A nanobody against a DUF1214 domain-containing protein from Pseudomonadota

Target sequence: MVALADKDGHLLEAGKTYKVDVPAQMPVKQFWALTVYDRATFSFIYSDSNRTTLSSFDLDKLKKNADGSVTLYVGPNAPQGQESNWIPTSGKRPMPTMRFYGPTQAFNNKSFKMPDFEQVNP

Starting nanobody sequence: QVQLQESGGGLVQAGGSLRLSCAASGTTFRIDVMGWYRQAPGKERELVAGIFSDGYTMYADSVKGRFTISRDNAKNTVYLQMNSLKPEDTAVYYCAVEVVAYENPLVDKDYWGQGTQVTVSS

The two are predicted to dock like this:
């Protein structure tokens, strides 16, 4: 399990919206999962949508980019048209983590690097 | 040391049902993810279903609509209700759990059960 930060290595801030691109070719034999924890408590962030995790098992419900990648959003509000790809933070400081199940050699030898979060305006 | 006790496997005719149970003991760490994997002879082990402690679930496409995963967090027990069983479901089923440190979910470890045989006759 890998904690993710922005491109400058900073922790994600409460109240801000971020995006991350998940490549079409993730280094997993089984699946990947992005979970957003509350950094203050290390627990799940509860919300009205009850969504704390999106995974490769949701790909049929996610909006996909032309190259087969997906862009996921983390923040207090979903960007317009992106609710399917959004994990709400409910005003908490997010601690996003990526789980790699059945990791391949590219993960284990660190030749794969997960793209960084980028702050966006919702 | 985490110990996993699986039960509920056996022989059943096609179209029948089985309910698998797995109780985890021996940890002071929290169990964020529990799941069922299966391995048929000559095949790689595959995820059947997974469940997070907040209720997020994952299902392999081959079992969607037929299998239901659930967990009892107070008992650290995961269940797999297997309905409309097919001969293709014949495999050894393994319980797996991911424990994490309460103060840092990035400190994690996976534990596996010994497996329980499920045989579906035509």
């Amino acid at each position: 399990m890998v904690a993710l930060a922005d491109k400058d290595g900073h922790l994600l801030e409460a109240g801000k919206t971020y995006k991350v691109d998940v490549p079409a070719q993730m280094p997993v034999k089984q699946f990947w999962a992005l979970t957003v924890y509350d950094r203050a408590t290390f627990s799940f962030i509860y919300s009205d949508s009850n969504r704390t995790t999106l995974s490769s098992f949701d790909l049929d419900k996610l909006k996909k980019n032309a190259d087969g990648s997906v862009t996921l959003y983390v923040g207090p509000n979903a960007p317009q048209g992106q609710e399917s790809n959004w994990i709400p933070t409910s005003g908490k400081r997010p601690m996003p983590t990526m789980r790699f199940y059945g990791p391949t050699q590219a993960f284990n030898n660190k030749s794969f690097k997960m793209p960084d979060f980028e702050q966006v305006n919702p | 040391q985490v110990q996993l006790q699986e039960s509920g496997g056996g022989l059943v005719q096609a179209g029948g049902s089985l309910r698998l149970s797995c109780a985890a003991s021996g940890t002071t760490f929290r169990i964020d993810v529990m799941g069922w994997y299966r391995q048929a002879p000559g095949k790689e082990r595959e995820l059947v279903a997974g469940i997070f402690s907040d209720g997020y679930t994952m299902y392999a496409d081959s079992v969607k609509g037929r299998f239901t995963i659930s967990r009892d967090n107070a008992k650290n027990t995961v269940y797999l209700q297997m309905n409309s069983l097919k001969p293709e479901d014949t495999a050894v089923y393994y319980c797996a759990v991911e424990v994490v440190a309460y103060e840092n979910p990035l400190v994690d470890k996976d534990y596996w059960g010994q497996g329980t045989q499920v045989t579906v006759s035509s």

The site combined strand residues (including F31, Y37, T53, S55, M95 and R99), loop residues (M1, F42, F44, T52) and a helical patch (F57, D58). Both chains are numbered sequentially, without an antibody numbering scheme. All structures and binding outcomes here were computed, and none was measured.

In the starting design, CDR1 residue R30 hydrogen-bonded to the backbone of target F42, while the binder's D32 and E98 formed salt bridges with target R99. CDR2 residues F52, D54 and Y56 lay along target F44 and T52–D58, and the binder's L47 and M58 covered target F31 and F57. The CDR3 segment from P105 to D108 reached target M1, F42 and M95, among others. Each variant was made from, and compared with, the best design so far, called the incumbent. All mutations were in the binder.

1. Y56→H/L106→Y sharply reduced predicted binding. Y56 in CDR2 had rested on target T53 and hydrogen-bonded to S55 and D58, while L106 in CDR3 had lain against target A3, M95 and T97. The variant could not be placed reliably on the target. Histidine may have been too short for those hydrogen bonds, or tyrosine too bulky for the leucine's place.

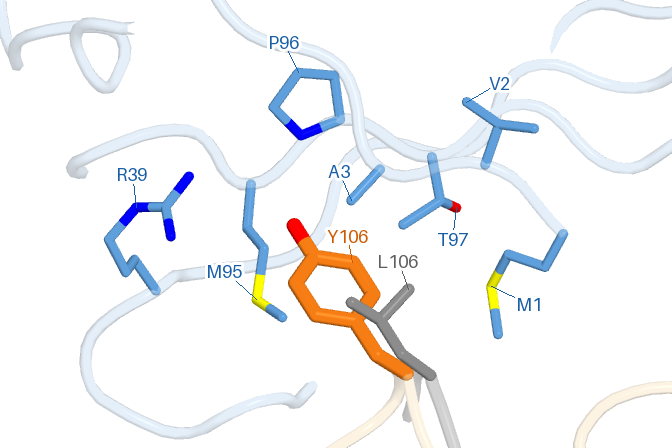
L106→Y near target M1, A3, M95 and T97, with the old side chain in gray, the new one in orange and target residues in blue. Each close-up shows one of several predicted models, with close polar atoms joined by dashes; the text goes by what most predictions agree on, which may be fewer bonds.

2. V100→D was predicted to bind far more weakly, with no dependable binding geometry. This CDR3 valine had only grazed target M1, so lost contacts did not explain the result. A charge replacing a branched hydrophobic side chain may have disturbed the loop itself.

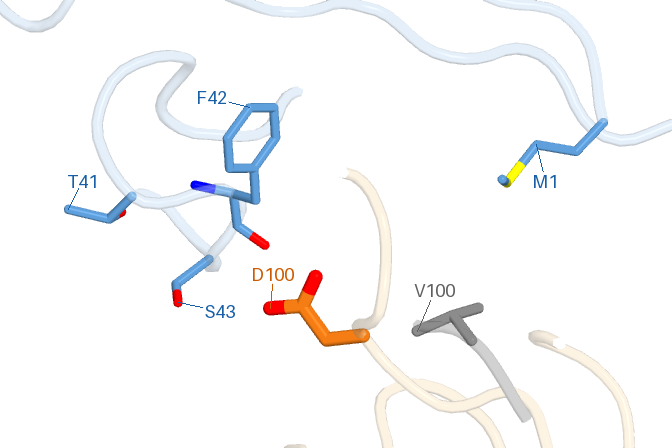
V100→D with target M1, T41, F42 and S43.

3. R30→K/P105→F was strongly disfavored by the calculation. R30 had supplied the hydrogen bond to the backbone of target F42, and P105 in CDR3 had nestled against target Y37, F42 and M95. No convincing complex emerged. Lysine has less reach and fewer hydrogen-bond donors than arginine, and phenylalanine needs much more room than proline, so either could have been responsible.

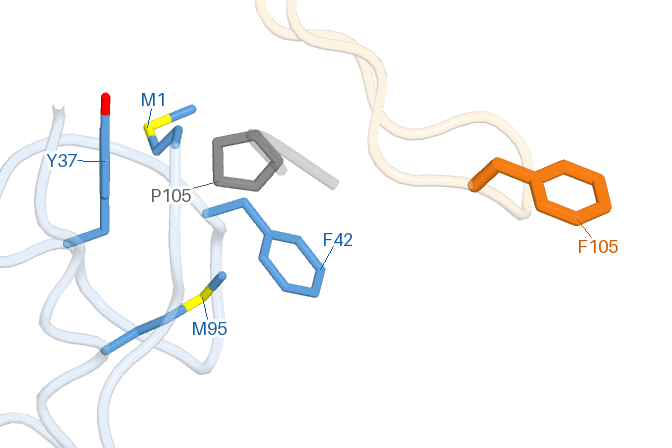
P105→F, with the variant laid onto the earlier design's pose, beside target M1, Y37, F42 and M95.

4. D32→E improved predicted binding and became the incumbent. The CDR1 aspartate had hydrogen-bonded to target Y37 and paired with R99. Glutamate gave up that salt bridge, kept the hydrogen bond and packed against target Y37 and F44, while the binder's E98 gained a hydrogen bond to target Y101. The extra methylene probably let the side chain lie along the aromatic rings while still satisfying its polar end.

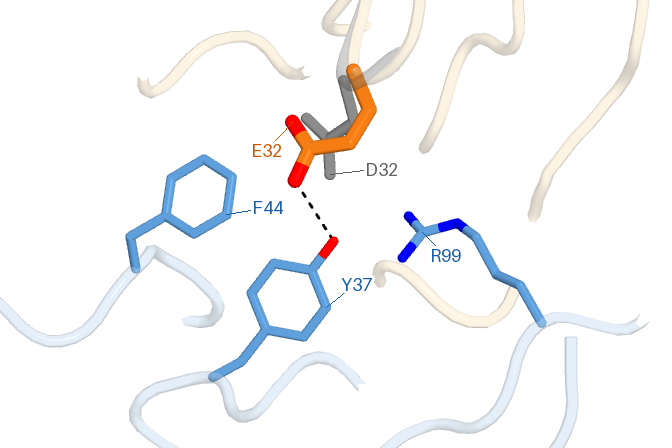
D32→E with target Y37, F44 and R99.

5. With L106→F/D108→S, predicted binding was weaker. In the incumbent, L106 touched target M1, A3 and M95, and phenylalanine extended this to V2 and T97. Serine, however, only brushed target M1, against which D108 had packed. The ring's wider footprint brought no net benefit, although the cost could have come from either CDR3 mutation.

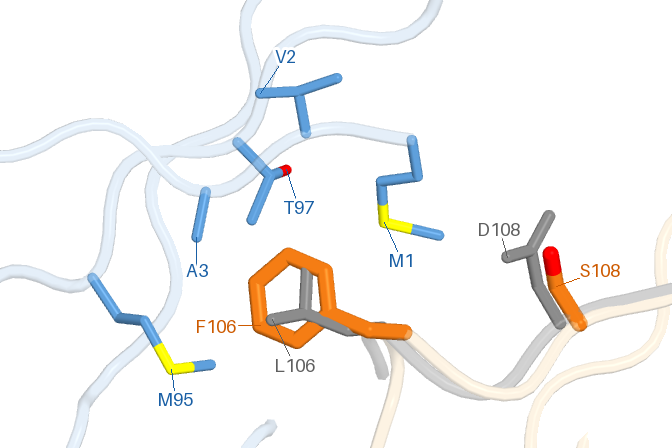
L106→F/D108→S with target M1, V2, A3, M95 and T97.

6. V33→I/Y59→I was predicted to bind more tightly and was carried forward. V33 in CDR1 had hardly reached target R99 and Y101, whereas the longer isoleucine packed on R99. Position 59 in CDR2 stayed at the fringe of target F57. Elsewhere, the binder's Y56 gained a hydrogen bond to the backbone of target S55, its K64 a salt bridge with target D60, and its D110 a hydrogen bond to target Y101. Better filling beside R99 was a plausible cause, but neither mutation was tested alone.

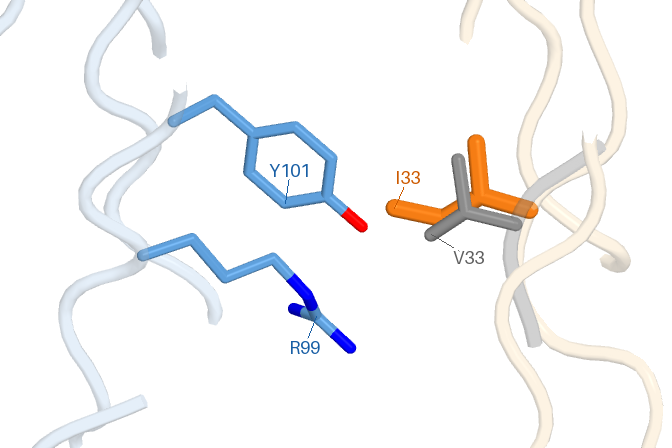
V33→I with target R99 and Y101.

7. E32→G/S53→H was much less likely to bind, by the model. Glycine lost the glutamate's hold on target Y37 and F44. In CDR2, histidine packed on target F44, which serine had only skimmed, and the binder's I33 picked up target Y101. However, the binder's F52 and E98 no longer packed on target R99, and D110 lost its hydrogen bond to target Y101. Removing one side chain and enlarging another may together have unsettled the central contacts.

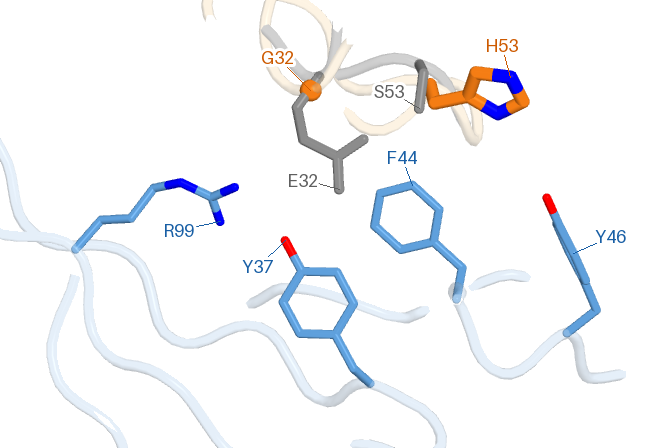
E32→G/S53→H with target Y37, F44, Y46 and R99.

8. D108→N left predicted binding essentially unchanged, and the incumbent stayed. Asparagine packed on target M1 as aspartate had, while the binder's L106 lost a contact with target T97. The similar size of the two side chains seemed to matter more here than charge.

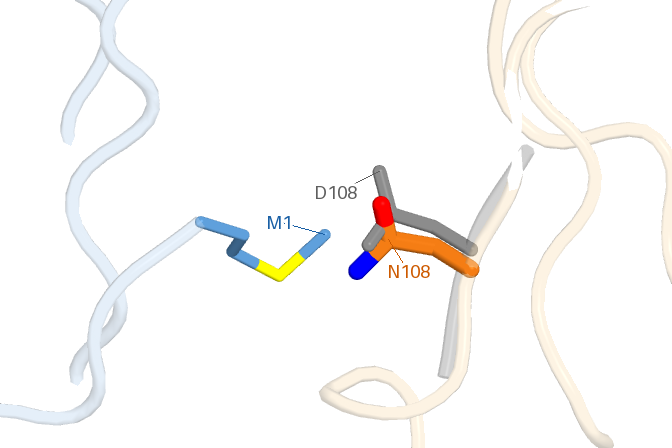
D108→N with target M1.

9. For E32→K/Y102→F, predicted binding was far weaker, and the model settled on no trustworthy arrangement. E32 had engaged target Y37 and F44, while Y102 in CDR3 had only lightly touched target T41 and F42. Lysine could not accept a hydrogen bond and would have brought positive charge near target R99. That made it the likelier culprit, though the loss of the tyrosine hydroxyl was not tested separately.

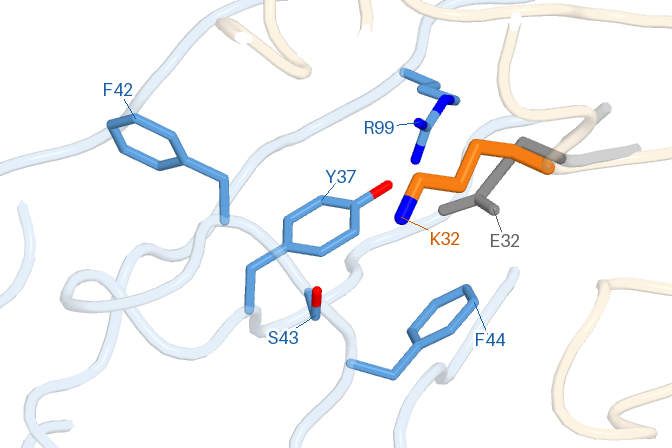
E32→K with target Y37, F42, S43, F44 and R99.

10. P105→D/D108→N was favored by the calculation and became the incumbent. Aspartate kept none of the proline's steady contacts with target Y37, F42 and M95, while N108 remained on target M1. Other CDR3 residues took up the slack: Y102 packed on target F42, D110 packed on target Y101, and L106 traded target A3 and T97 for Y37. Since D108→N alone had been neutral, the gain pointed to P105→D, at least alongside N108. Replacing the rigid proline may have let the loop settle differently.

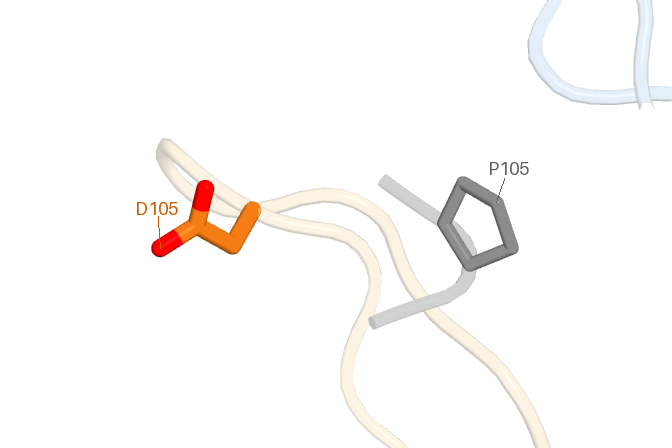
P105→D, with the old binder laid onto the new pose and no target residue close enough to be drawn.

11. Predicted binding was greatly reduced by I33→S. Isoleucine had packed on target R99, whereas serine made only glancing contact with target Y101. The binder's E98 and D110 both lost their hydrogen bonds to Y101, and D110 its packing there. This suggested that hydrophobic bulk at position 33 supported the neighboring polar contacts.

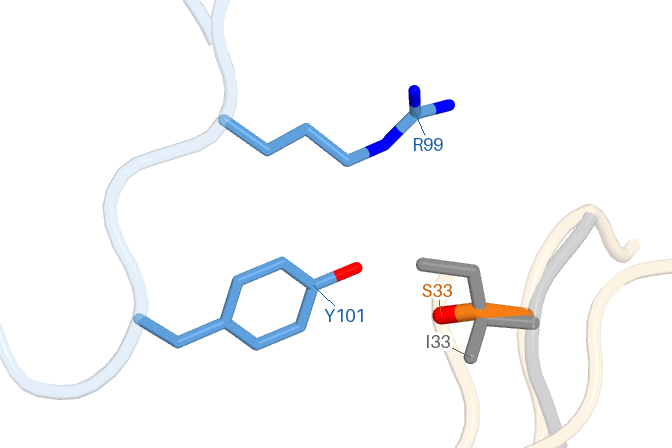
I33→S with target R99 and Y101.

12. Y102→M made no appreciable difference to predicted binding and was not kept. Methionine preserved the tyrosine's packing on target F42 and also reached M95. A flexible hydrophobic chain could apparently stand in for the ring, though the added contact brought no advantage.

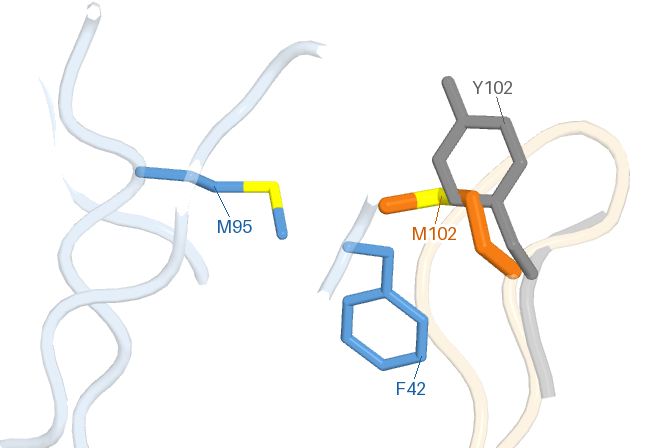
Y102→M with target F42 and M95.

13. F52→P/Y102→S was predicted to bind much more weakly, and its placement on the target was uncertain. F52 had lain against target T53 and R99, and Y102 against target F42. Both replacements removed a large packing surface, and proline may also have distorted the CDR2 backbone. Their effects could not be separated.

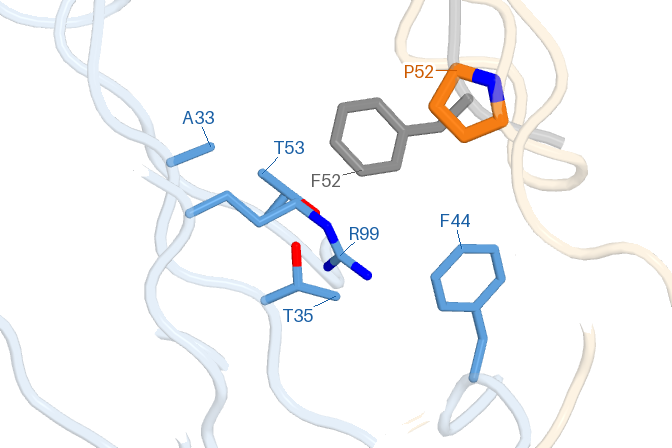
F52→P with target A33, T35, F44, T53 and R99.

14. The calculation strongly disfavored Y56→N/Y102→S, yielding no reliable complex. Y56 had packed along target T53, S55 and D58 and hydrogen-bonded to the latter two. Asparagine can form hydrogen bonds but lacks the ring's reach and surface. Because Y102→S was shared with the previous variant, removing the bulk against target F42 could also have accounted for both results.

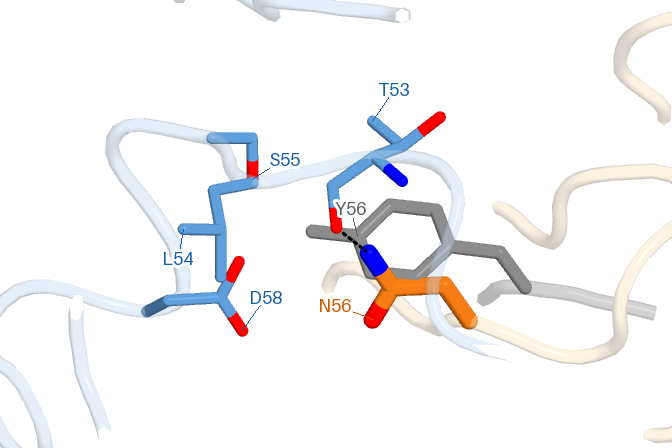
Y56→N with target T53, L54, S55 and D58.

15. With I59→L, predicted binding was about the same, so isoleucine stayed. Both isomers made only marginal contact with target F57, consistent with a peripheral position where the branching of the side chain mattered little.

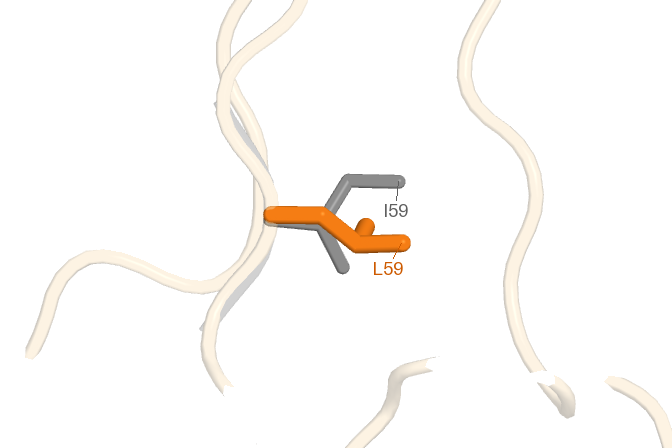
I59→L, with no target residue close enough to be drawn.

16. I33→N was far less likely to bind, by the model. Asparagine exchanged the packing on target R99 for a hydrogen bond to target Y101. Meanwhile, the binder's D110 lost both its hydrogen bond and its packing with Y101, and F52 came off target T53. As with serine, a polar side chain seemed a poor substitute for hydrophobic filling, even when it found a partner.

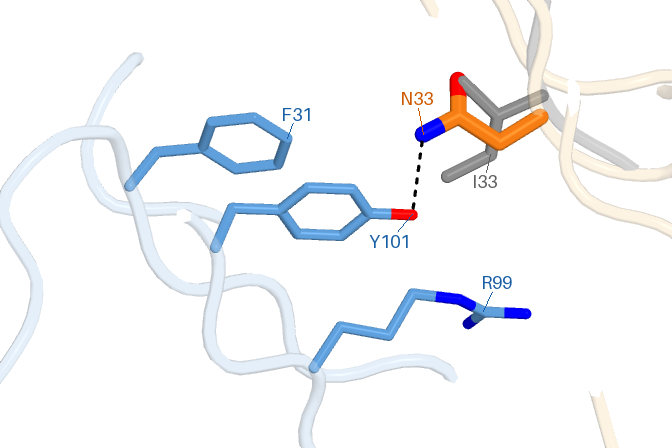
I33→N with target F31, R99 and Y101.

The best design overall was variant 10, carrying D32→E/V33→I/Y59→I/P105→D/D108→N. Its predicted binding was much stronger than that of the starting design, and its interface was modelled with confidence.

Final nanobody sequence: QVQLQESGGGLVQAGGSLRLSCAASGTTFRIEIMGWYRQAPGKERELVAGIFSDGYTMIADSVKGRFTISRDNAKNTVYLQMNSLKPEDTAVYYCAVEVVAYENDLVNKDYWGQGTQVTVSS

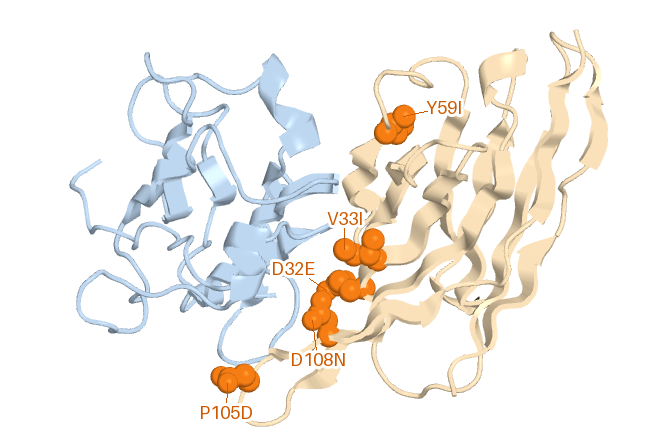
The whole final complex, with the target in pale blue, the binder in pale orange and the side chains that differ from the start as orange spheres.

The predictions favored a binder that surrounded target R99 and the nearby aromatic residues Y37, F42, F44 and Y101 with both packing and hydrogen bonds. The clearest preferences were glutamate at binder position 32, against target Y37 and F44, and isoleucine at 33, against target R99. In CDR3, E98 paired with target R99 and joined D110 in hydrogen-bonding to target Y101. That loop did best with a large hydrophobic side chain at 102, leucine at 106 and aspartate in place of proline at 105. Position 108 accepted aspartate or asparagine, and 59 isoleucine or leucine.

The predictions also favored keeping R30, F52 and Y56, although each was changed only alongside another position. The binder's D54 hydrogen-bonded to target T52, and its L47 and M58 covered target F31 and F57. In the framework, Y37 packed on target Q30 and E44 paired with target K29. None of those binder positions was varied.

The clearest things to avoid, by the model, were small or polar residues such as serine and asparagine at 33, and aspartate at 100. Paired mutations also cast doubt on glycine or lysine at 32, histidine at 53, serine at 102 or 108, and aromatic rings at 105 or 106. An added contact was not enough by itself: the favored variants also gained contacts through residues that had not been mutated.